Side-chain edits to a nanobody against a putative CTAG/Pcc1 family protein

The starting design is a 121-residue nanobody modelled against a strand and a neighbouring helix of its target, a putative CTAG/Pcc1 family protein from Mesangiospermae. All structures and outcomes here are computed predictions, not laboratory measurements.

Target sequence: MAAMASDKAAGQTQWEFSCDLEVDYESEEIASIVYTTLAVDKELQPDKVKRLMSVSNGKLSVHFEAVEARFLRASYSAFVDVLTLATKTVEEFGKGMEL

Starting nanobody: DVQLVESGGGLVQAGGSLRLSCAASGFTISTAILYWGRQAPGKGREWVSGIFSSINARAYASSVKGRFTISRDNAKNTLYLQMNNLKPEDTALYYCAREESGSYGEVYDYWGQGTQVTVSS

Predicted structure:
């Protein structure tokens, strides 16, 4: 009587850690500029973390998935740092873009 | 001294709601990175939701997105977690925490004692 209950769930569910980040810019234009700015970055560790971004209703939405909780935390923390810089840069240049 | 004091936990039936509070002292929450975590019996700590005040950003674990809402009241220096449509798997000790910014990879968290949430089916 052999129990092989843990056999083949692997591979399909290795991305068991996930979260969603949302930033409300209250402006589709600003959200789109931030999106475009960040979209040129490639995935740092595509076998460990997945990142998907979209813009809707003046909001930037980002979905993260990771194989381990520590990779998830590291990835979204690093992303928030880059996001903060991009947001402040776009807000600064956005003041002059109406020219 | 930094302190974080959670409250608002309790026993609730599945489908019910609770609002957790985290009163902060010793620092101003309006410039901090704050989050809620939870620990179910026999399990490791799980990050639940975070708020990044400087850019008005909020993040949620996918297991709670759409059901939980993080918010803050800067005048009361208090962080909140509104929990709706609670499920038995949400049963855990809930705690709030502060992330030390700028120390990527060596982040030190302050956290409180926690408040128990028990969801019966």
């Amino acid at each position: 009587m052999a129990a092989m209950a843990s056999d083949k769930a692997a591979g399909q569910t290795q991305w068991e850690f996930s979260c969603d980040l949302e930033v409300d810019y209250e402006s589709e234009e600003i959200a789109s500029i931030v999106y475009t700015t960040l979209a040129v970055d490639k995935e740092l560790q595509p076998d460990k973390v997945k990142r998907l971004m979209s813009v809707s209703n003046g909001k930037l939405s980002v979905h993260f998935e990771a194989v381990e909780a520590r990779f998830l935390r590291a990835s979204y923390s690093a992303f928030v740092d880059v996001l903060t810089l991009a947001t402040k840069t776009v807000e600064e240049f956005g003041k002059g873009m109406e020219l | 001294d930094v302190q974080l004091v959670e409250s608002g936990g309790g026993l609730v039936q599945a489908g019910g709601s609770l609002r957790l509070s985290c009163a902060a002292s010793g620092f101003t929450i309006s410039t901090a990175i704050l989050y809620w975590g939870r620990q179910a019996p026999g399990k490791g700590r799980e990050w639940v939701s975070g708020i990044f005040s400087s850019i008005n950003a909020r993040a949620y674990a996918s297991s709670v997105k759409g059901r939980f809402t993080i918010s803050r009241d800067n005048a009361k220096n208090t962080l909140y977690l509104q929990m709706n449509n609670l499920k038995p798997e949400d049963t855990a000790l809930y705690y709030c925490a502060r992330e030390e910014s700028g120390s990527y990879g060596e982040v030190y968290d302050y956290w409180g004692q926690g408040t128990q949430v028990t969801v019966s089916s």

Numbering is sequential along each chain and follows no antibody scheme. Binder residues Arg58, Tyr60 and Ser62 form backbone hydrogen bonds with target strand residues Glu22, Asp20 and Ser18, and binder Lys65 forms a salt bridge with Asp20. The binder's Trp47, Phe52 and Ala59 together cover target Cys19, Leu21, Tyr76 and Val80, while its Ile55 and Tyr104 rest on the helix.

In trial 1, the Arg58Lys variant is predicted to bind about as well as the starting design, which remains the current lead. This CDR2 residue bonds to target Glu22 through its backbone, and lysine does the same, which probably explains why the exchange matters little.

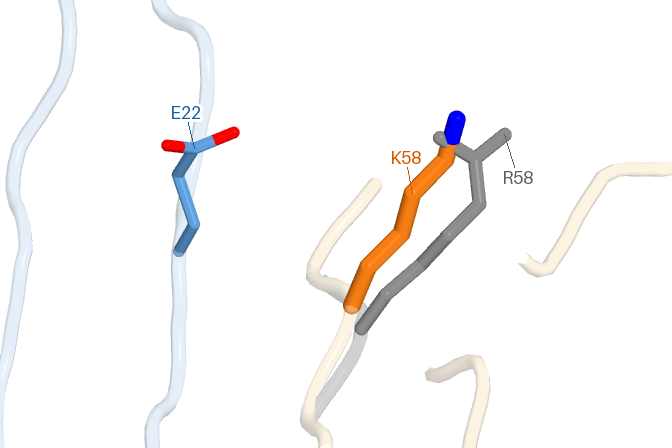
Arg58Lys beside target Glu22, with the old side chain in gray, the new one in orange and the target in blue. Throughout, dashed lines are the polar contacts of just the one model drawn; some don't hold up in repeat predictions, and the text doesn't count them.

With Ile55Thr installed in trial 2, the nanobody is expected to be an inferior binder. Ile55, in CDR2, lies against target Leu83 and Thr84, and the variant cannot be placed reliably. Threonine keeps the branched shape but is smaller and more polar, so it may cover this helical patch less well.

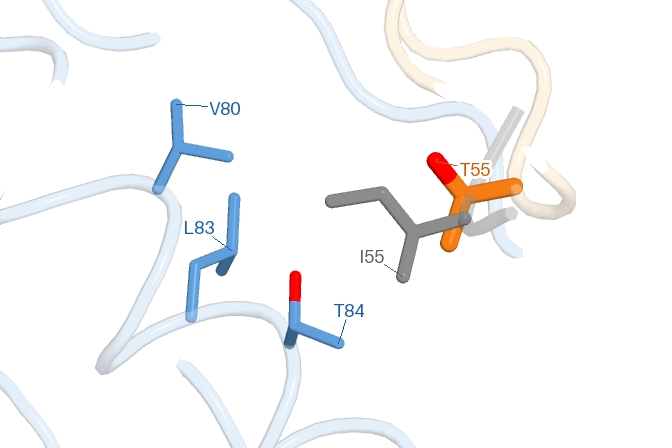
Ile55Thr laid onto the earlier design's pose, near target Val80, Leu83 and Thr84.

Trial 3 compares Ser54Thr with the current lead, and its computed binding is about equivalent, so serine stays. In CDR2, Ser54 only grazes target Thr84 and Lys88, and threonine grazes Thr84 alone. The added methyl group appears to find little to do at this margin.

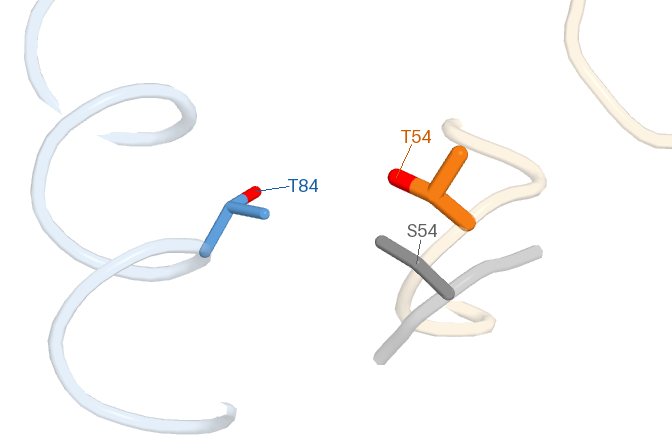
Ser54Thr beside target Thr84.

Ser101Arg, in trial 4, is predicted to give a better binder and joins the current lead. Serine at this CDR3 position has no consistent target contact, whereas arginine forms a salt bridge with Asp81 on the target helix. The gain plausibly comes from a long, positive side chain reaching a carboxylate that serine cannot, although binder Tyr104 loses contact with target Ala78.

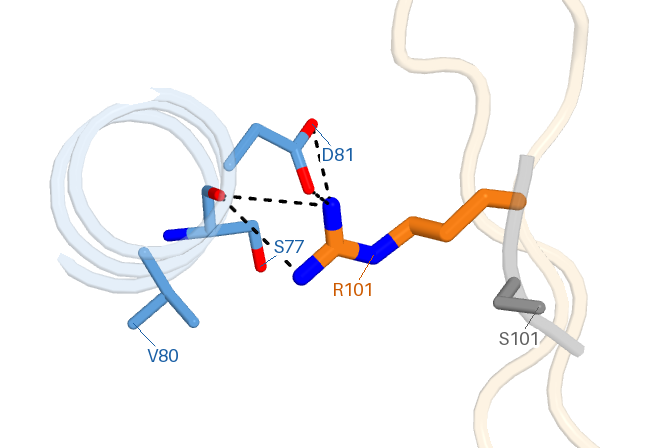
Ser101Arg with target Ser77, Val80 and Asp81.

Modelling in trial 5 suggests that Glu99Asn greatly loosens binding. In the current lead, this CDR3 glutamate forms a salt bridge with target Arg73 and a hydrogen bond with target Ser77. The variant has no dependable pose, but a shorter, neutral side chain would forfeit the charge pairing.

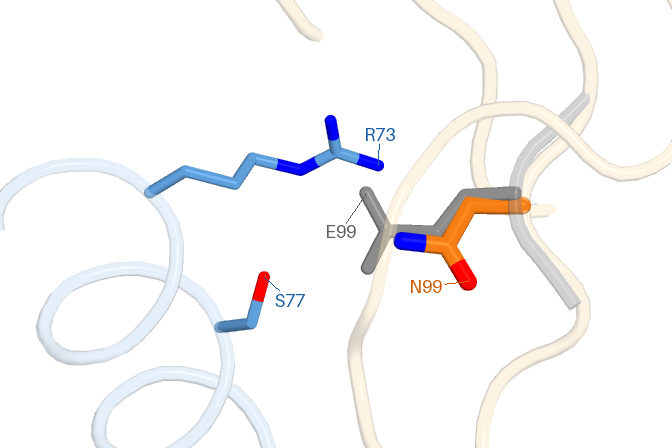
Glu99Asn laid onto the earlier design's pose, near target Arg73 and Ser77.

For the Glu99Tyr variant of trial 6, the predicted interface is far weaker, and Glu99 is retained. Again the binding geometry is uncertain. Tyrosine has reach and can hydrogen-bond but is bulky and uncharged, so both replacements point to a need for the carboxylate facing target Arg73.

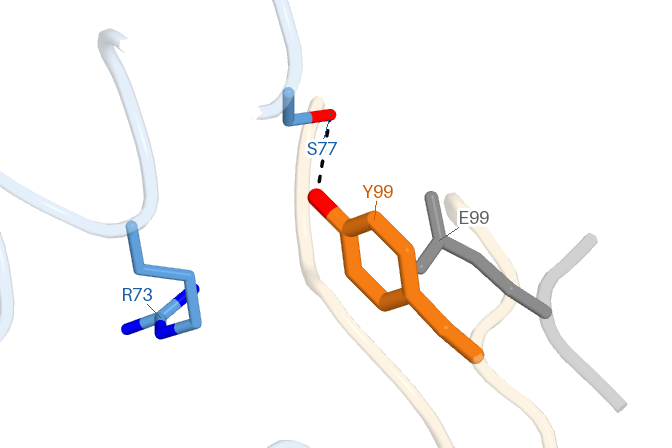
Glu99Tyr with target Arg73 and Ser77.

With Phe52Trp in trial 7, the nanobody is expected to be a superior binder and becomes the current lead. Before the edit, this CDR2 phenylalanine contacts target Tyr76 and Val80. Tryptophan keeps both and also reaches target Leu21, so its larger ring may better fill the hydrophobic space between strand and helix. Binder Ser62 also gains a hydrogen bond to the backbone of target Ser18.

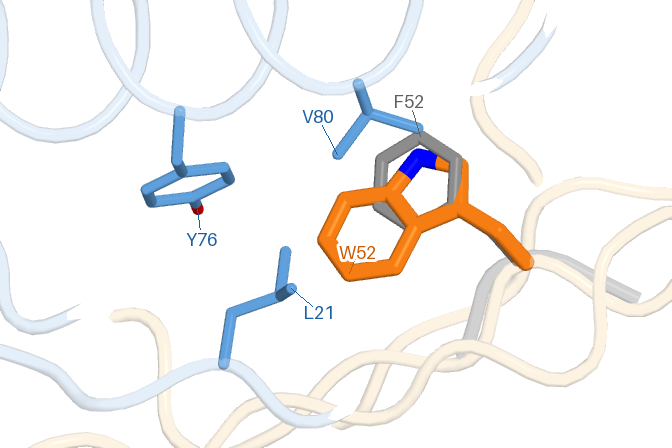
Phe52Trp with target Leu21, Tyr76 and Val80.

Ile55Leu/Arg101Ser, in trial 8, is predicted to give a far poorer binder than the current lead. There, Ile55 contacts target Leu83, Thr84 and Thr87, and Arg101 pairs with target Asp81; the variant finds no trustworthy placement. Removing the salt bridge probably contributes, and leucine's different branching may too, but the effects cannot be separated.

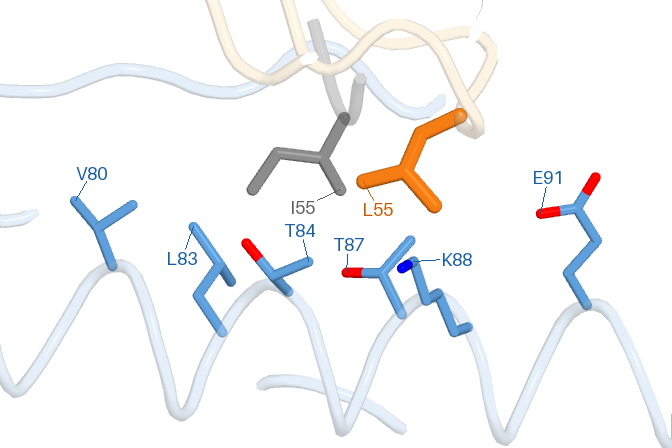
Ile55Leu with target residues including Leu83, Thr84 and Thr87.

In trial 9, modelling suggests that Ala57Lys sharply weakens binding. This CDR2 alanine lightly brushes target Glu22 and Val23, next to the paired backbones. The variant's position is unresolved, though a long, charged side chain may be hard to accommodate so near the strand.

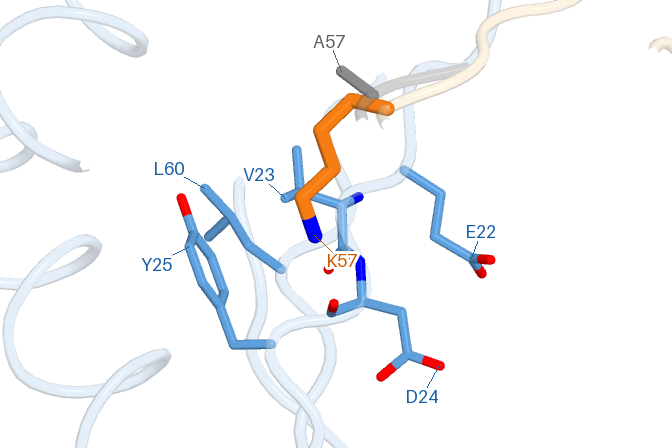
Ala57Lys laid onto the earlier design's pose, near target residues including Glu22, Val23 and Asp24.

For the Ile55Met/Asp109Tyr variant of trial 10, computed binding is far worse, and no reliable complex emerges. The edits replace the branched isoleucine on the target helix with a flexible chain and remove the salt bridge between CDR3 Asp109 and target Arg73. Either or both could be responsible.

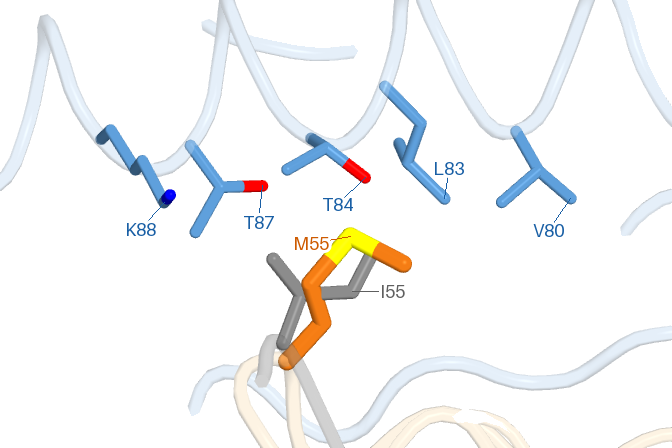
Ile55Met with target residues including Leu83, Thr84 and Thr87.

With Trp52Tyr/Arg101Ser installed in trial 11, the nanobody is expected to be a much inferior binder. Tyr52 hydrogen-bonds to target Tyr76 in place of tryptophan's hydrophobic contacts, and Ser101 leaves target Asp81 without its salt bridge. The binder shifts, also losing the bonds from its Trp47 to target Tyr76 and from its Glu99 to target Arg73. The loss may reflect this wider disturbance and cannot be assigned to one edit.

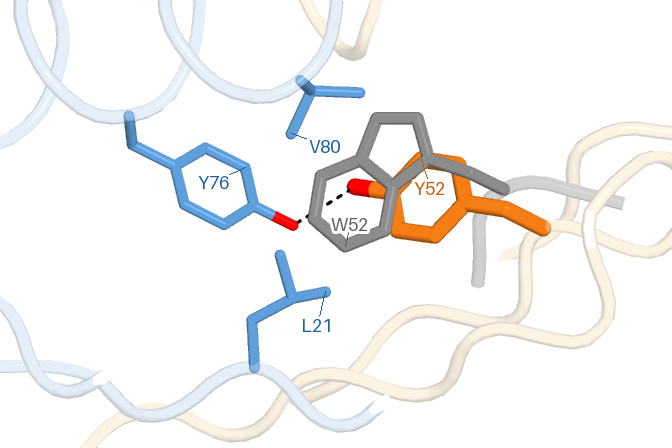
Trp52Tyr with target Leu21, Tyr76 and Val80.

Trial 12 sets Tyr35Asp/Ile55Gln against the current lead, and its predicted binding is far worse. In CDR1, position 35 trades a glancing contact with target Arg73 for one with Tyr76, while polar Gln55 retains only target Thr84 from isoleucine's patch. The binder moves, and its Arg101 and Asp109 lose their salt bridges. Reduced hydrophobic contact and the new charge are both possible causes.

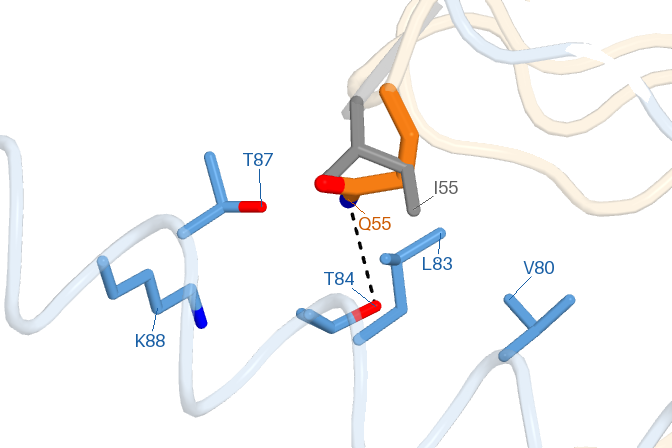
Ile55Gln with target residues including Leu83, Thr84 and Thr87.

Asp109His, in trial 13, is predicted to give a poorer binder. Aspartate pairs with target Arg73, whereas histidine makes no lasting target contact, presumably because it lacks the negative charge.

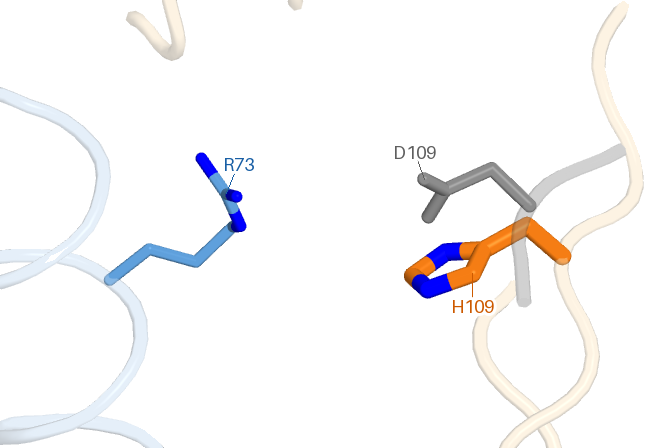
Asp109His with target Arg73.

The modelled complex in trial 14 suggests that Ala57Ser greatly loosens binding. Where alanine only skims the target strand, serine adds a hydrogen bond to the backbone of Glu22, while binder Ser62 loses one to the backbone of target Ser18. This exchange does not explain so large a drop. Taken with the lysine result, it suggests that the site prefers a small, nonpolar residue.

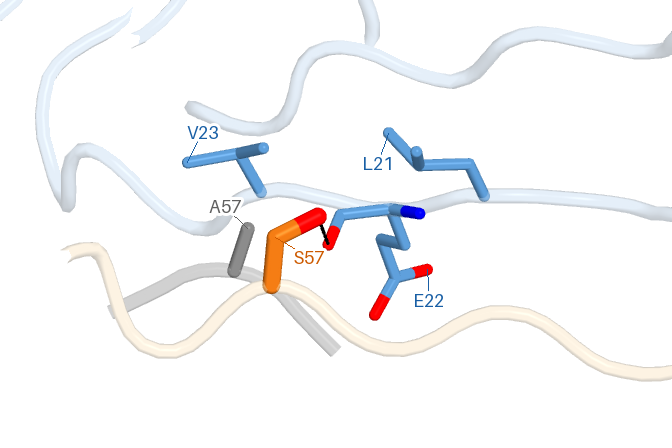
Ala57Ser with target Leu21, Glu22 and Val23.

For the Asp109Asn variant of trial 15, the computed interface is weaker, and the current lead is unchanged. Asparagine is nearly the shape of aspartate, yet the salt bridge to target Arg73 disappears and no stable contact replaces it. As with histidine, the missing charge is the likely cause.

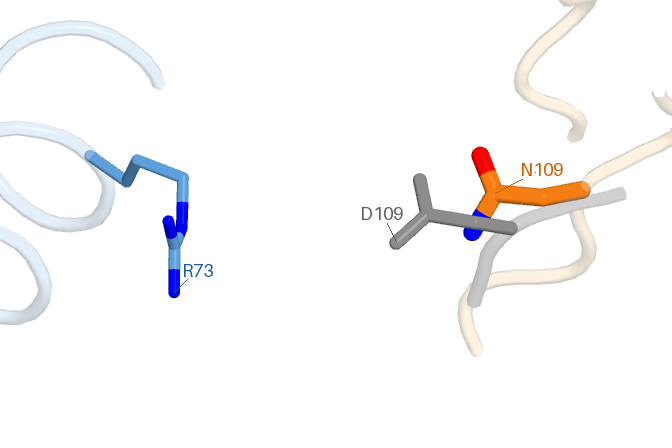
Asp109Asn with target Arg73.

With Trp52Ile/Val107Tyr installed in trial 16, the nanobody is expected to be a superior binder, and both edits are kept. Ile52 retains only target Val80 among tryptophan's partners. In CDR3, Val107 scarcely reaches target Arg73, whereas Tyr107 lies against target Ser77 and hydrogen-bonds to Asp81 and the backbone of Ala78. Binder Ala57, Ala59 and Glu99 gain contacts with target Val23, Tyr76 and Ser77, respectively, while binder Trp47 loses its hydrogen bond to Tyr76. The new contacts may outweigh the reduced packing at position 52, but neither edit is tested alone.

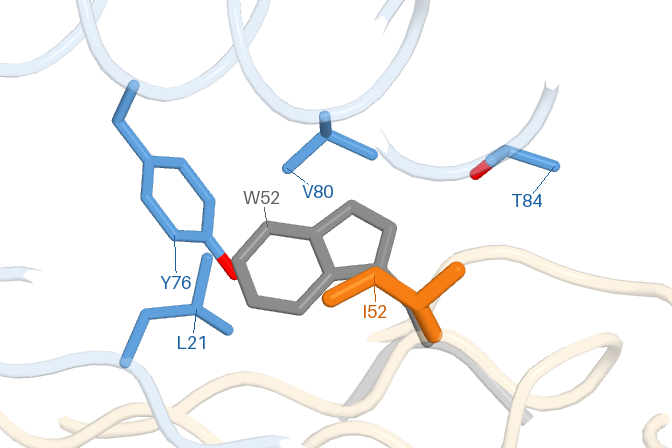
Trp52Ile with target Leu21, Tyr76, Val80 and Thr84.

The best design overall carries Phe52Ile/Ser101Arg/Val107Tyr relative to the start. Its interface is confidently modelled, and it is predicted to bind far better than the starting nanobody.

Final nanobody: DVQLVESGGGLVQAGGSLRLSCAASGFTISTAILYWGRQAPGKGREWVSGIISSINARAYASSVKGRFTISRDNAKNTLYLQMNNLKPEDTALYYCAREERGSYGEYYDYWGQGTQVTVSS

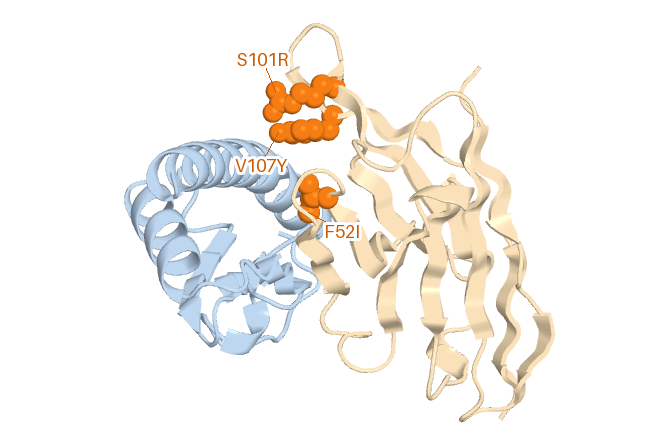
The final complex, with the target in pale blue, the binder in pale orange and side chains that differ from the start as orange spheres.

The predictions favor a binder that pairs its backbone with the target strand through positions 58, 60 and 62 and matches the charges on the helix. That means acidic Glu99 and Asp109 facing target Arg73, and basic Arg101 facing target Asp81, which binder Tyr107 can also hydrogen-bond. Framework Trp47 and Lys65 supply packing and a salt bridge, though neither is varied.

They also favor nonpolar side chains in CDR2: isoleucine at 55 against target Leu83, Thr84 and Thr87, a small alanine at 57, and a hydrophobic residue at 52 over target Val80, either tryptophan or, alongside Tyr107, isoleucine. Conservative edits at binder positions 54 and 58 make little predicted difference. The changes to avoid are removing the charge at 99, 101 or 109, putting polar residues at 55 or 57, and assuming that an added hydrogen bond is a gain in itself.